# Mutations in a minibinder against a Desulfosarcinaceae RES domain-containing protein

The target was a RES domain-containing protein from Desulfosarcinaceae.

Target sequence: MTITAWRIVEKRFAATAFSGEGAKLFGGRWNPPGYSAVYAAESLSLSILELIVHLDEDADIQNFVAIPVSFEESQVIAWPEETLPTHWSILPVADQTQKMGRIWIDEKQSMVLQVPSSIVPQDKNFILNPLHPDFADLKTGKAQSLYIDPRLKKRIQ

Starting binder sequence: DEERRERVRRLIREAFRAILDAAGGPDEPLPHLEPYVEALADRILSGKFRSRHFSESMSAATLAALQAIADSVARE

This is the structural model for those sequences.
């Protein structure tokens, strides 16, 4: 079964949205600095929520694009829920979840890792490994302008 | 001015080099580093860098290094 996930980036990063360089430079919840990774949400609506929680009050939504990416369910693994560290969703991001992601990246266990969202824990995000041999099988779609209902902009502060 | 901006770029590059050296990850080129450096320099020089906006998307070490640069620039 084909899964379509969504990645939002600033327009200036659209051409390199799937290189993993951003996560390598900054780290993320599921990768330490030094390790390439690409983050995508299971739905466009989740990707918008993930963006909104981190936006500056005066950010221009027109600076962002959404890019769909598709892969097969058979290319995805997930950790059992009981193996997640206690308090995995803390801020700033936890060393424990970064270490788990590093091992997954280094061992190339799968092309895609399914993780819970810290924003909506019942929903999923996907982490993609650019160094996995199957990464070339990803199917990326056309970058799309974001539409965000003006009522949501009124709540960005 | 451009001299101040280039100094901020250098500080950001030095911070990333130190973080990546300490991390010990795969030895890969970063052919697209400069757009990230420019984006951070823009935020820092305009006074818009806020660590809370990145607490989900950056490691603690990266946040601390970038915050130190932002604080230094704010005191100028």
């Amino acid at each position: 079964m084909t899964i379509t996930a969504w990645r939002i980036v600033e327009k200036r990063f659209a051409a390199t949205a799937f290189s993993g360089e951003g996560a390598k430079l900054f780290g993320g919840r599921w990768n330490p600095p030094g390790y390439s990774a690409v983050y995508a949400a299971e739905s466009l609506s989740l990707s918008i929520l993930e963006l909104i929680v981190h936006l500056d009050e005066d950010a221009d939504i027109q600076n962002f694009v959404a890019i769909p990416v598709s892969f097969e369910e058979s290319q995805v693994i997930a950790w059992p829920e009981e193996t997640l560290p206690t308090h995995w969703s803390i801020l700033p991001v936890a060393d424990q979840t970064q270490k788990m992601g590093r091992i997954w990246i280094d061992e190339k266990q799968s092309m895609v890792l399914q993780v819970p969202s810290s924003i909506v824990p019942q929903d999923k995000n996907f982490i993609l490994n650019p160094l996995h041999p199957d990464f070339a099988d990803l199917k990326t779609g056309k970058a799309q302008s974001l539409y965000i209902d003006p009522r949501l902009k009124k709540r960005i502060q | 001015d451009e001299e101040r901006r280039e100094r901020v770029r250098r500080l950001i590059r030095e911070a990333f080099r130190a973080i990546l050296d300490a991390a010990g990850g795969p030895d890969e080129p970063l052919p697209h580093l400069e757009p990230y450096v420019e984006a951070l320099a823009d935020r820092i020089l305009s006074g818009k860098f806020r660590s809370r906006h990145f607490s989900e998307s950056m490691s603690a070490a990266t946040l601390a290094a970038l915050q130190a640069i932002a604080d230094s620039v704010a005191r100028e």

All structures and binding outcomes were computed predictions, and none was tested experimentally.

## G24S, K48F and S59A

Together, G24S, K48F and S59A were predicted to weaken binding greatly relative to the starting template, which was retained. Binder loop residue S59 had formed a backbone hydrogen bond with target F26 and rested against target P33, whereas G24 and K48 had only grazed the target. The design could not be placed reliably, so the cause remained unclear.

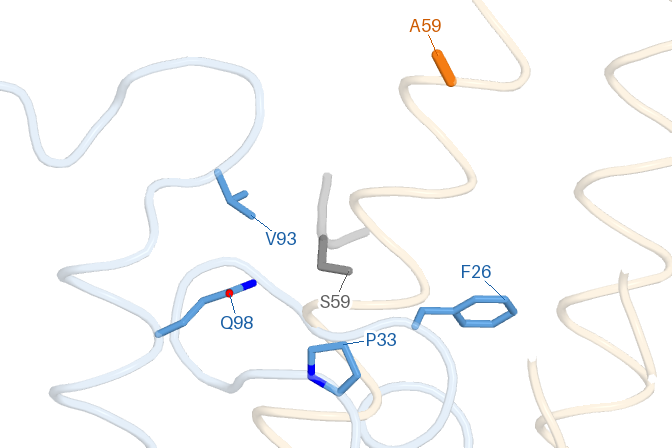
S59A overlaid on the template's pose near target F26, P33, V93 and Q98, with the old side chain gray, the new one orange and target residues blue. The close-ups each come from a single predicted structure, whose polar contacts are dashed; some don't hold up in repeat predictions, and the text doesn't count them.

## H53K

The H53K design was a stronger predicted binder and became the template. In the binder loop, histidine had hydrogen-bonded to target D56. Lysine instead bonded to the backbone of target L55 and added a backbone hydrogen bond with target H54. Its flexibility may have suited this stretch, although contacts also shifted elsewhere.

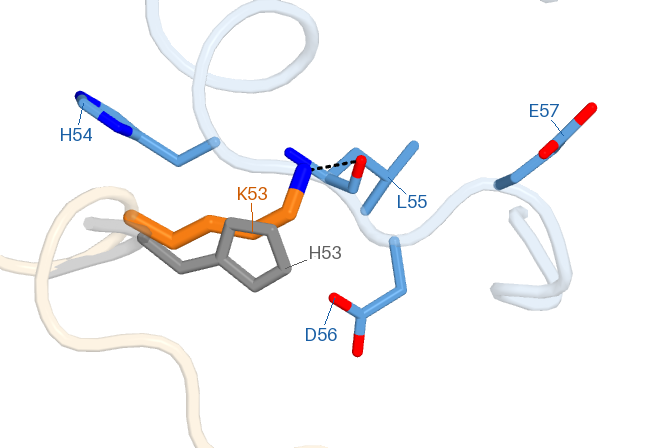
H53K beside target H54, L55, D56 and E57.

## E28I, R43Y and A60L

With E28I, R43Y and A60L, recognition of the target was expected to deteriorate, and the template was kept. Binder I28 and L60 gained packing against target K24 and P92, respectively, but R43Y removed a salt bridge from helix 2 to target D56. That loss may have outweighed the added nonpolar contact, though it was not tested alone.

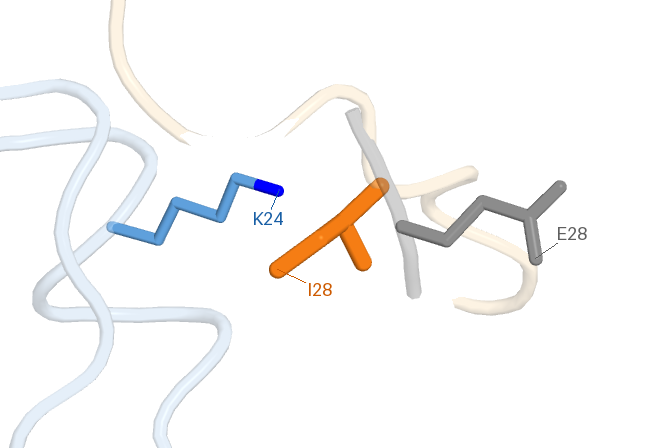
E28I beside target K24.

## S55E

S55E had little effect on predicted binding and was not adopted. Both serine and glutamate lay against target L91 and P92 and formed a backbone hydrogen bond with target V93. This loop position probably relied largely on its main chain.

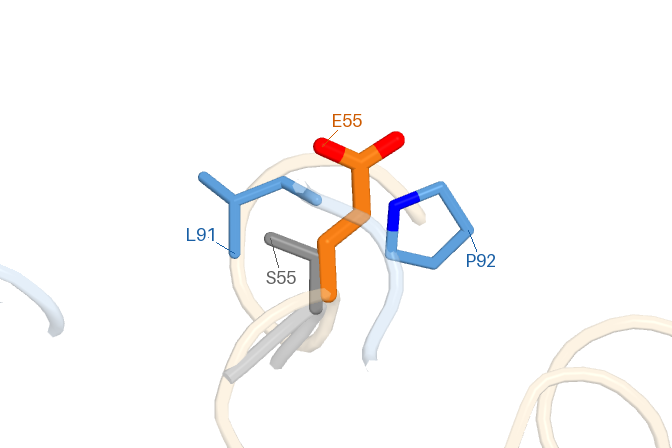
S55E beside target L91 and P92.

## Y36W

As a variant of the template, Y36W was modelled as an about equally effective binder and was set aside. On helix 2, tryptophan preserved packing with target F13, G22, L25 and F26 but lost the hydrogen bond to target E21. Either aromatic ring apparently covered this largely nonpolar patch adequately.

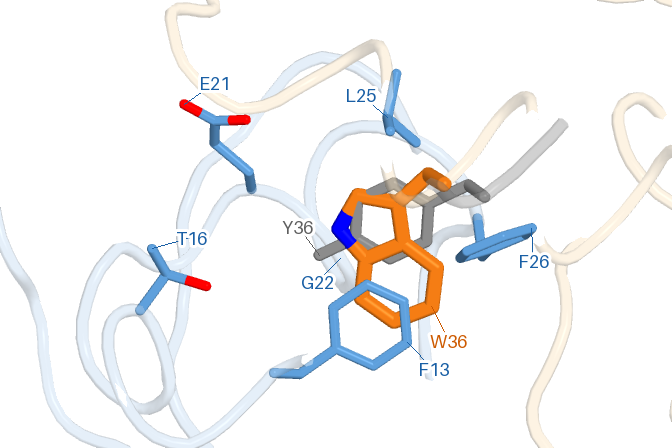
Y36W among target F13, T16, E21, G22, L25 and F26.

## E56W

With E56W, recognition was predicted to continue essentially unaltered, and the template stood. The loop glutamate had formed a salt bridge with target R29 and a hydrogen bond with target S118, while tryptophan only brushed target H54 and L91. Those polar contacts were perhaps dispensable, or offset by a salt bridge gained between binder E28 and target K24.

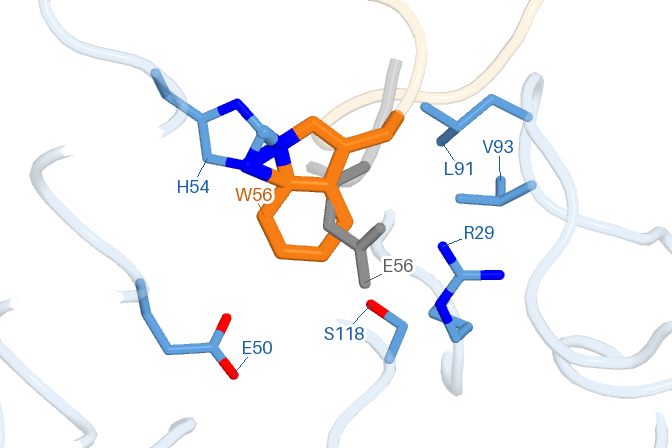
E56W near target R29, H54, L91 and S118.

## P29L, L33I and R43M

P29L, L33I and R43M sharply weakened predicted binding and were discarded. In the template, binder P29 had a backbone hydrogen bond to target K24, binder L33 touched target L25, and binder R43 paired with target D56. A loosened loop or the lost charge could have contributed, but no dependable pose was available to show this.

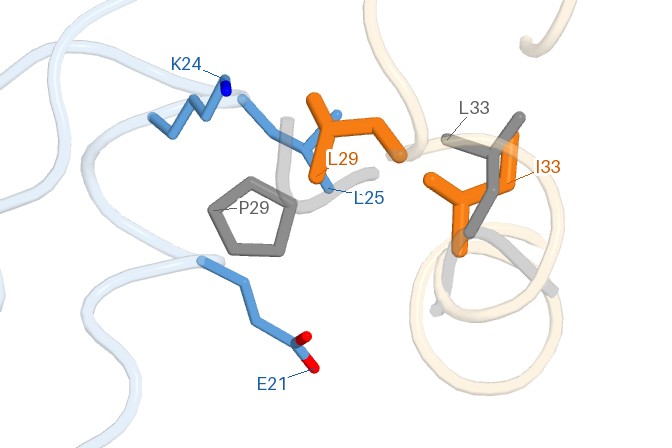
P29L and L33I overlaid on the template's pose near target E21, K24 and L25.

## G24M, R43Q and E56R

The design carrying G24M, R43Q and E56R was a far weaker predicted binder and was dropped. Binder M24 gained contact with target K24 and G34, but nearby binder L20 and P26 lost contacts, and R43Q removed the salt bridge to target D56. Binder R56 also placed a positive charge beside target R29. Repulsion was plausible, although the three effects could not be separated.

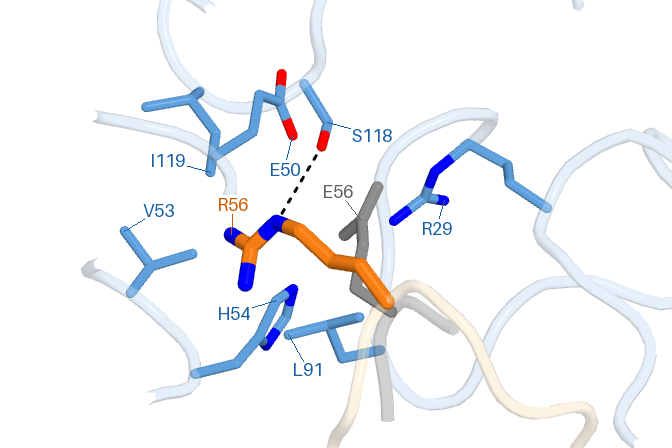
E56R near target R29, V53, H54, L91, S118 and I119.

## T62V

With T62V, recognition was expected to improve, and the mutation entered the template. Both residues packed from helix 3 against target F26. Replacing the hydroxyl with a methyl group probably gave that aromatic ring a better nonpolar partner of similar size.

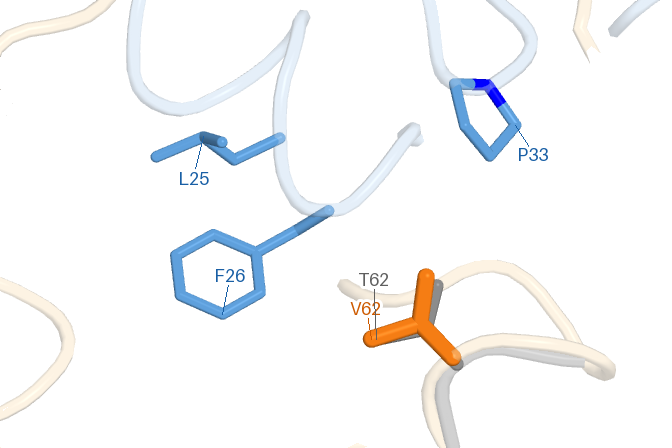
T62V beside target L25, F26 and P33.

## R43H, S55Q and S57H

R43H, S55Q and S57H weakened predicted binding, leaving the template unchanged. Binder H57 gained a hydrogen bond to target H54. However, binder H43 lacked the salt bridge to target D56, and binder Q55 no longer held target L91, P92 or V93. The new bond apparently did not compensate.

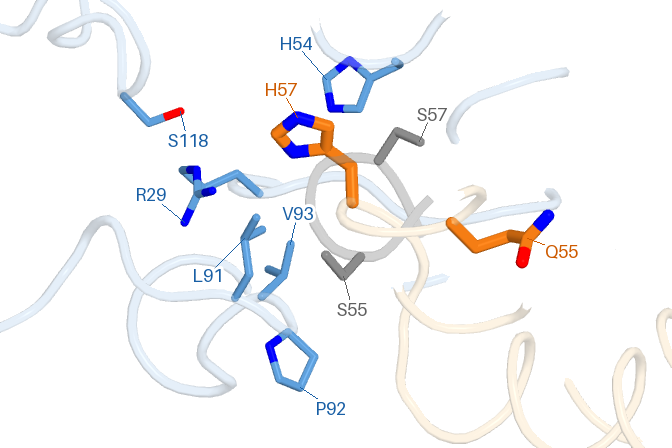
S57H and S55Q near target H54, L91, P92 and V93.

## P35E, S55W and E56L

The P35E, S55W and E56L design was predicted to bind about as well as the template and was not retained. Binder E35 still touched target F13, while binder W55 left target L91, P92 and V93 for target F26. Binder L56 kept only the contact with target L91. New aromatic packing may have balanced the lost polar interactions.

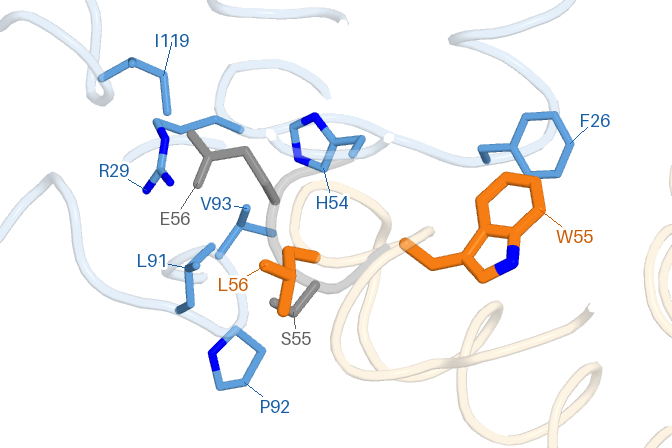
E56L and S55W near target F26, R29, L91, P92 and V93.

## P35L and E56D

With P35L and E56D, predicted recognition improved, and both were carried forward. Binder L35 maintained contact with target F13, which binder A39 now also reached. The shorter binder D56 hydrogen-bonded to target H54, giving up target R29 and S118. Leucine may have settled helix 2 against the aromatic surface, but neither mutation was isolated.

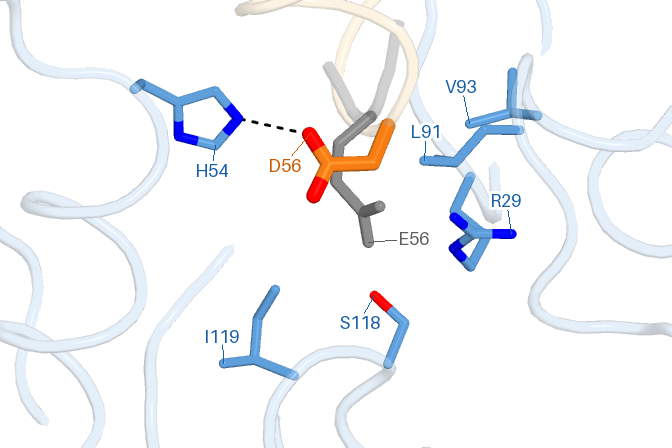
E56D near target R29, H54, L91 and S118.

## D27F

D27F made no appreciable difference to predicted binding and was left out. The loop aspartate had lacked a stable target contact, and phenylalanine made only a backbone hydrogen bond to target K24. Its ring found no packing partner, and binder E28 lost its salt bridge to the same lysine.

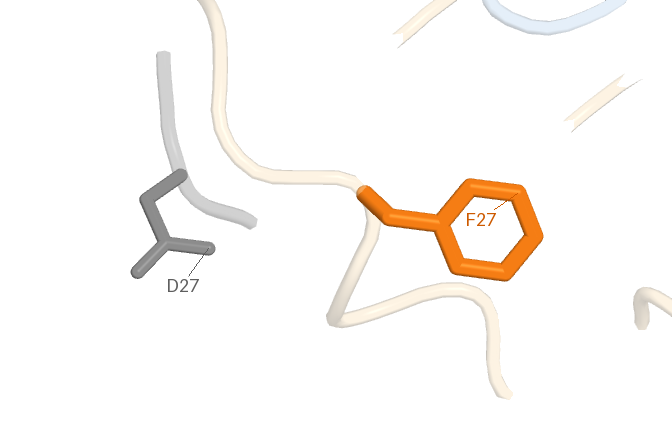
D27F with the old binder overlaid on the new pose and no target residue close enough to draw.

## P26R and S59L

As a variant of the template, P26R with S59L was a much weaker predicted binder and was rejected. Binder R26 kept the proline's contacts, bonded to the backbone of target G34 and paired with target D106. Binder L59 preserved the contacts with target F26 and P33. These contacts did not readily explain the decline, although the arginine also approached the like charge of target K108.

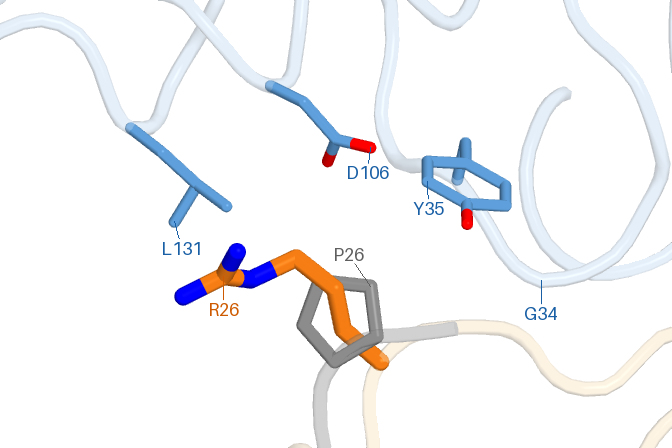
P26R near target G34, Y35, D106 and L131.

## Y36Q, E38V and A39Y

With Y36Q, E38V and A39Y in helix 2, recognition was expected to worsen, so the template remained. Binder Y39 gained a hydrogen bond to target E10, but binder Q36 lost target E21 and G22, and binder V38 made no lasting contact. The salt bridge from binder D42 to target R12 also disappeared. Since tryptophan had been tolerated at position 36, losing the aromatic ring was a possible cause.

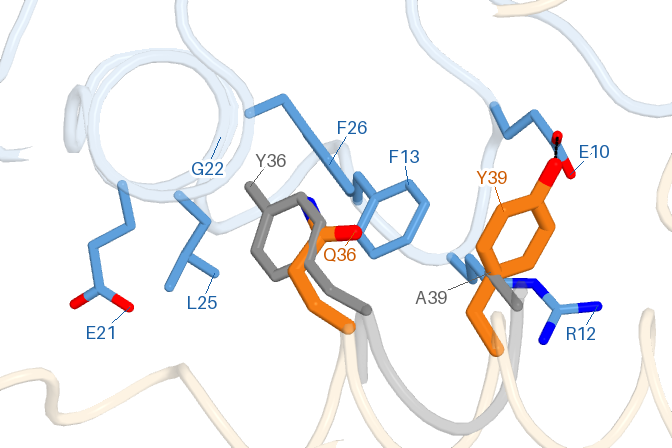
Y36Q and A39Y among target E10, R12, F13, E21, G22, L25 and F26.

## G25K, K48R and S55E

G25K, K48R and S55E improved predicted binding, and this design became the template. Binder K25 packed against target G34 and Y35, which glycine had scarcely reached, while K48R moved a salt bridge from target D58 to target D56. Binder E55 kept the backbone bond to target V93 and added contact with target L91. Because S55E alone had been neutral in an earlier template, the other two loop mutations seemed likelier contributors.

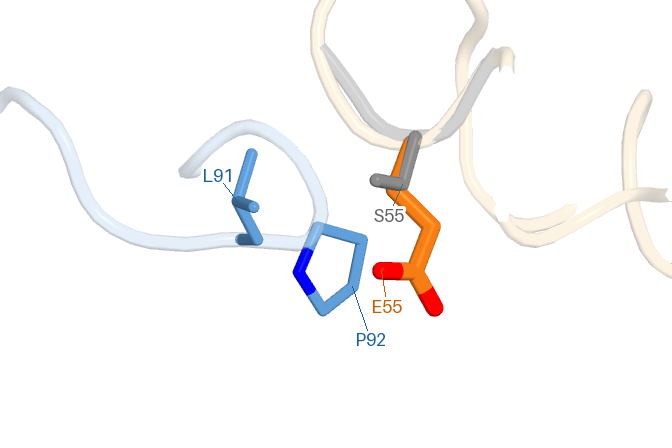
S55E next to target L91 and P92.

## P29A

The P29A design was computed to be about as effective a binder as the template and was not taken up. Alanine preserved the backbone hydrogen bond to target K24, suggesting that this loop contact did not require the proline ring.

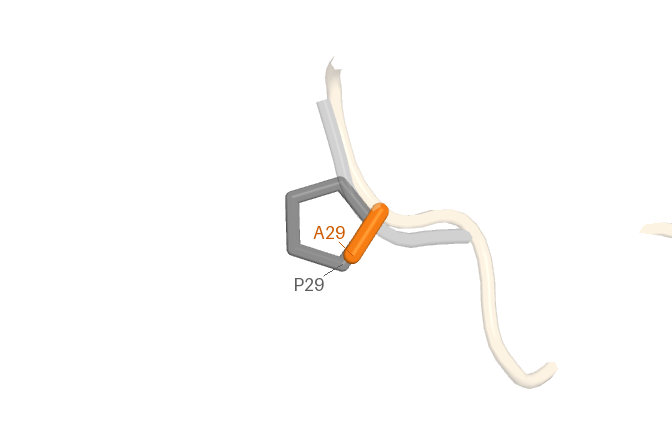
P29A, with no target residue near enough to be shown.

## The resulting design and the target's preferences

The best design combined G25K, P35L, K48R, H53K, S55E, E56D and T62V. Its interface was modelled with confidence, and its predicted binding was far better than that of the starting binder.

Final sequence: DEERRERVRRLIREAFRAILDAAGKPDEPLPHLELYVEALADRILSGRFRSRKFEDSMSAAVLAALQAIADSVARE

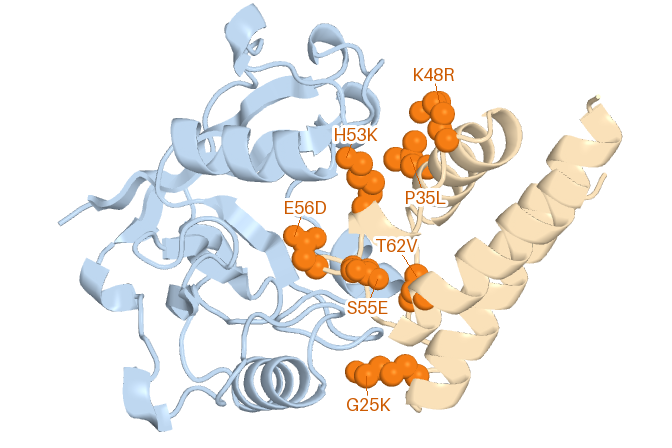
The final complex, with the target pale blue, the binder pale orange and side chains that differ from the start as orange spheres.

The predictions favored nonpolar coverage of target F13, L25 and F26, supplied by binder F16, L33, L35, Y36, L40, M58 and V62. Tyrosine or tryptophan suited position 36, and valine outperformed threonine at 62. Around this core, the favored design paired binder D42 with target R12, placed binder R43 and R48 against target D56, and set binder K53 along target H54 and L55. Binder K25 covered target G34 and Y35, while backbone bonds from binder positions 29, 55 and 59 held target K24, V93 and F26, respectively.

Binder position 56 accepted acidic or nonpolar residues, but the design with arginine there, beside target R29, fared poorly. Every design replacing binder R43, S59 or P26, or removing the aromatic ring at 36, also had weaker predicted binding. Those mutations always came with others, so the predictions favored preserving these features without establishing that each was essential.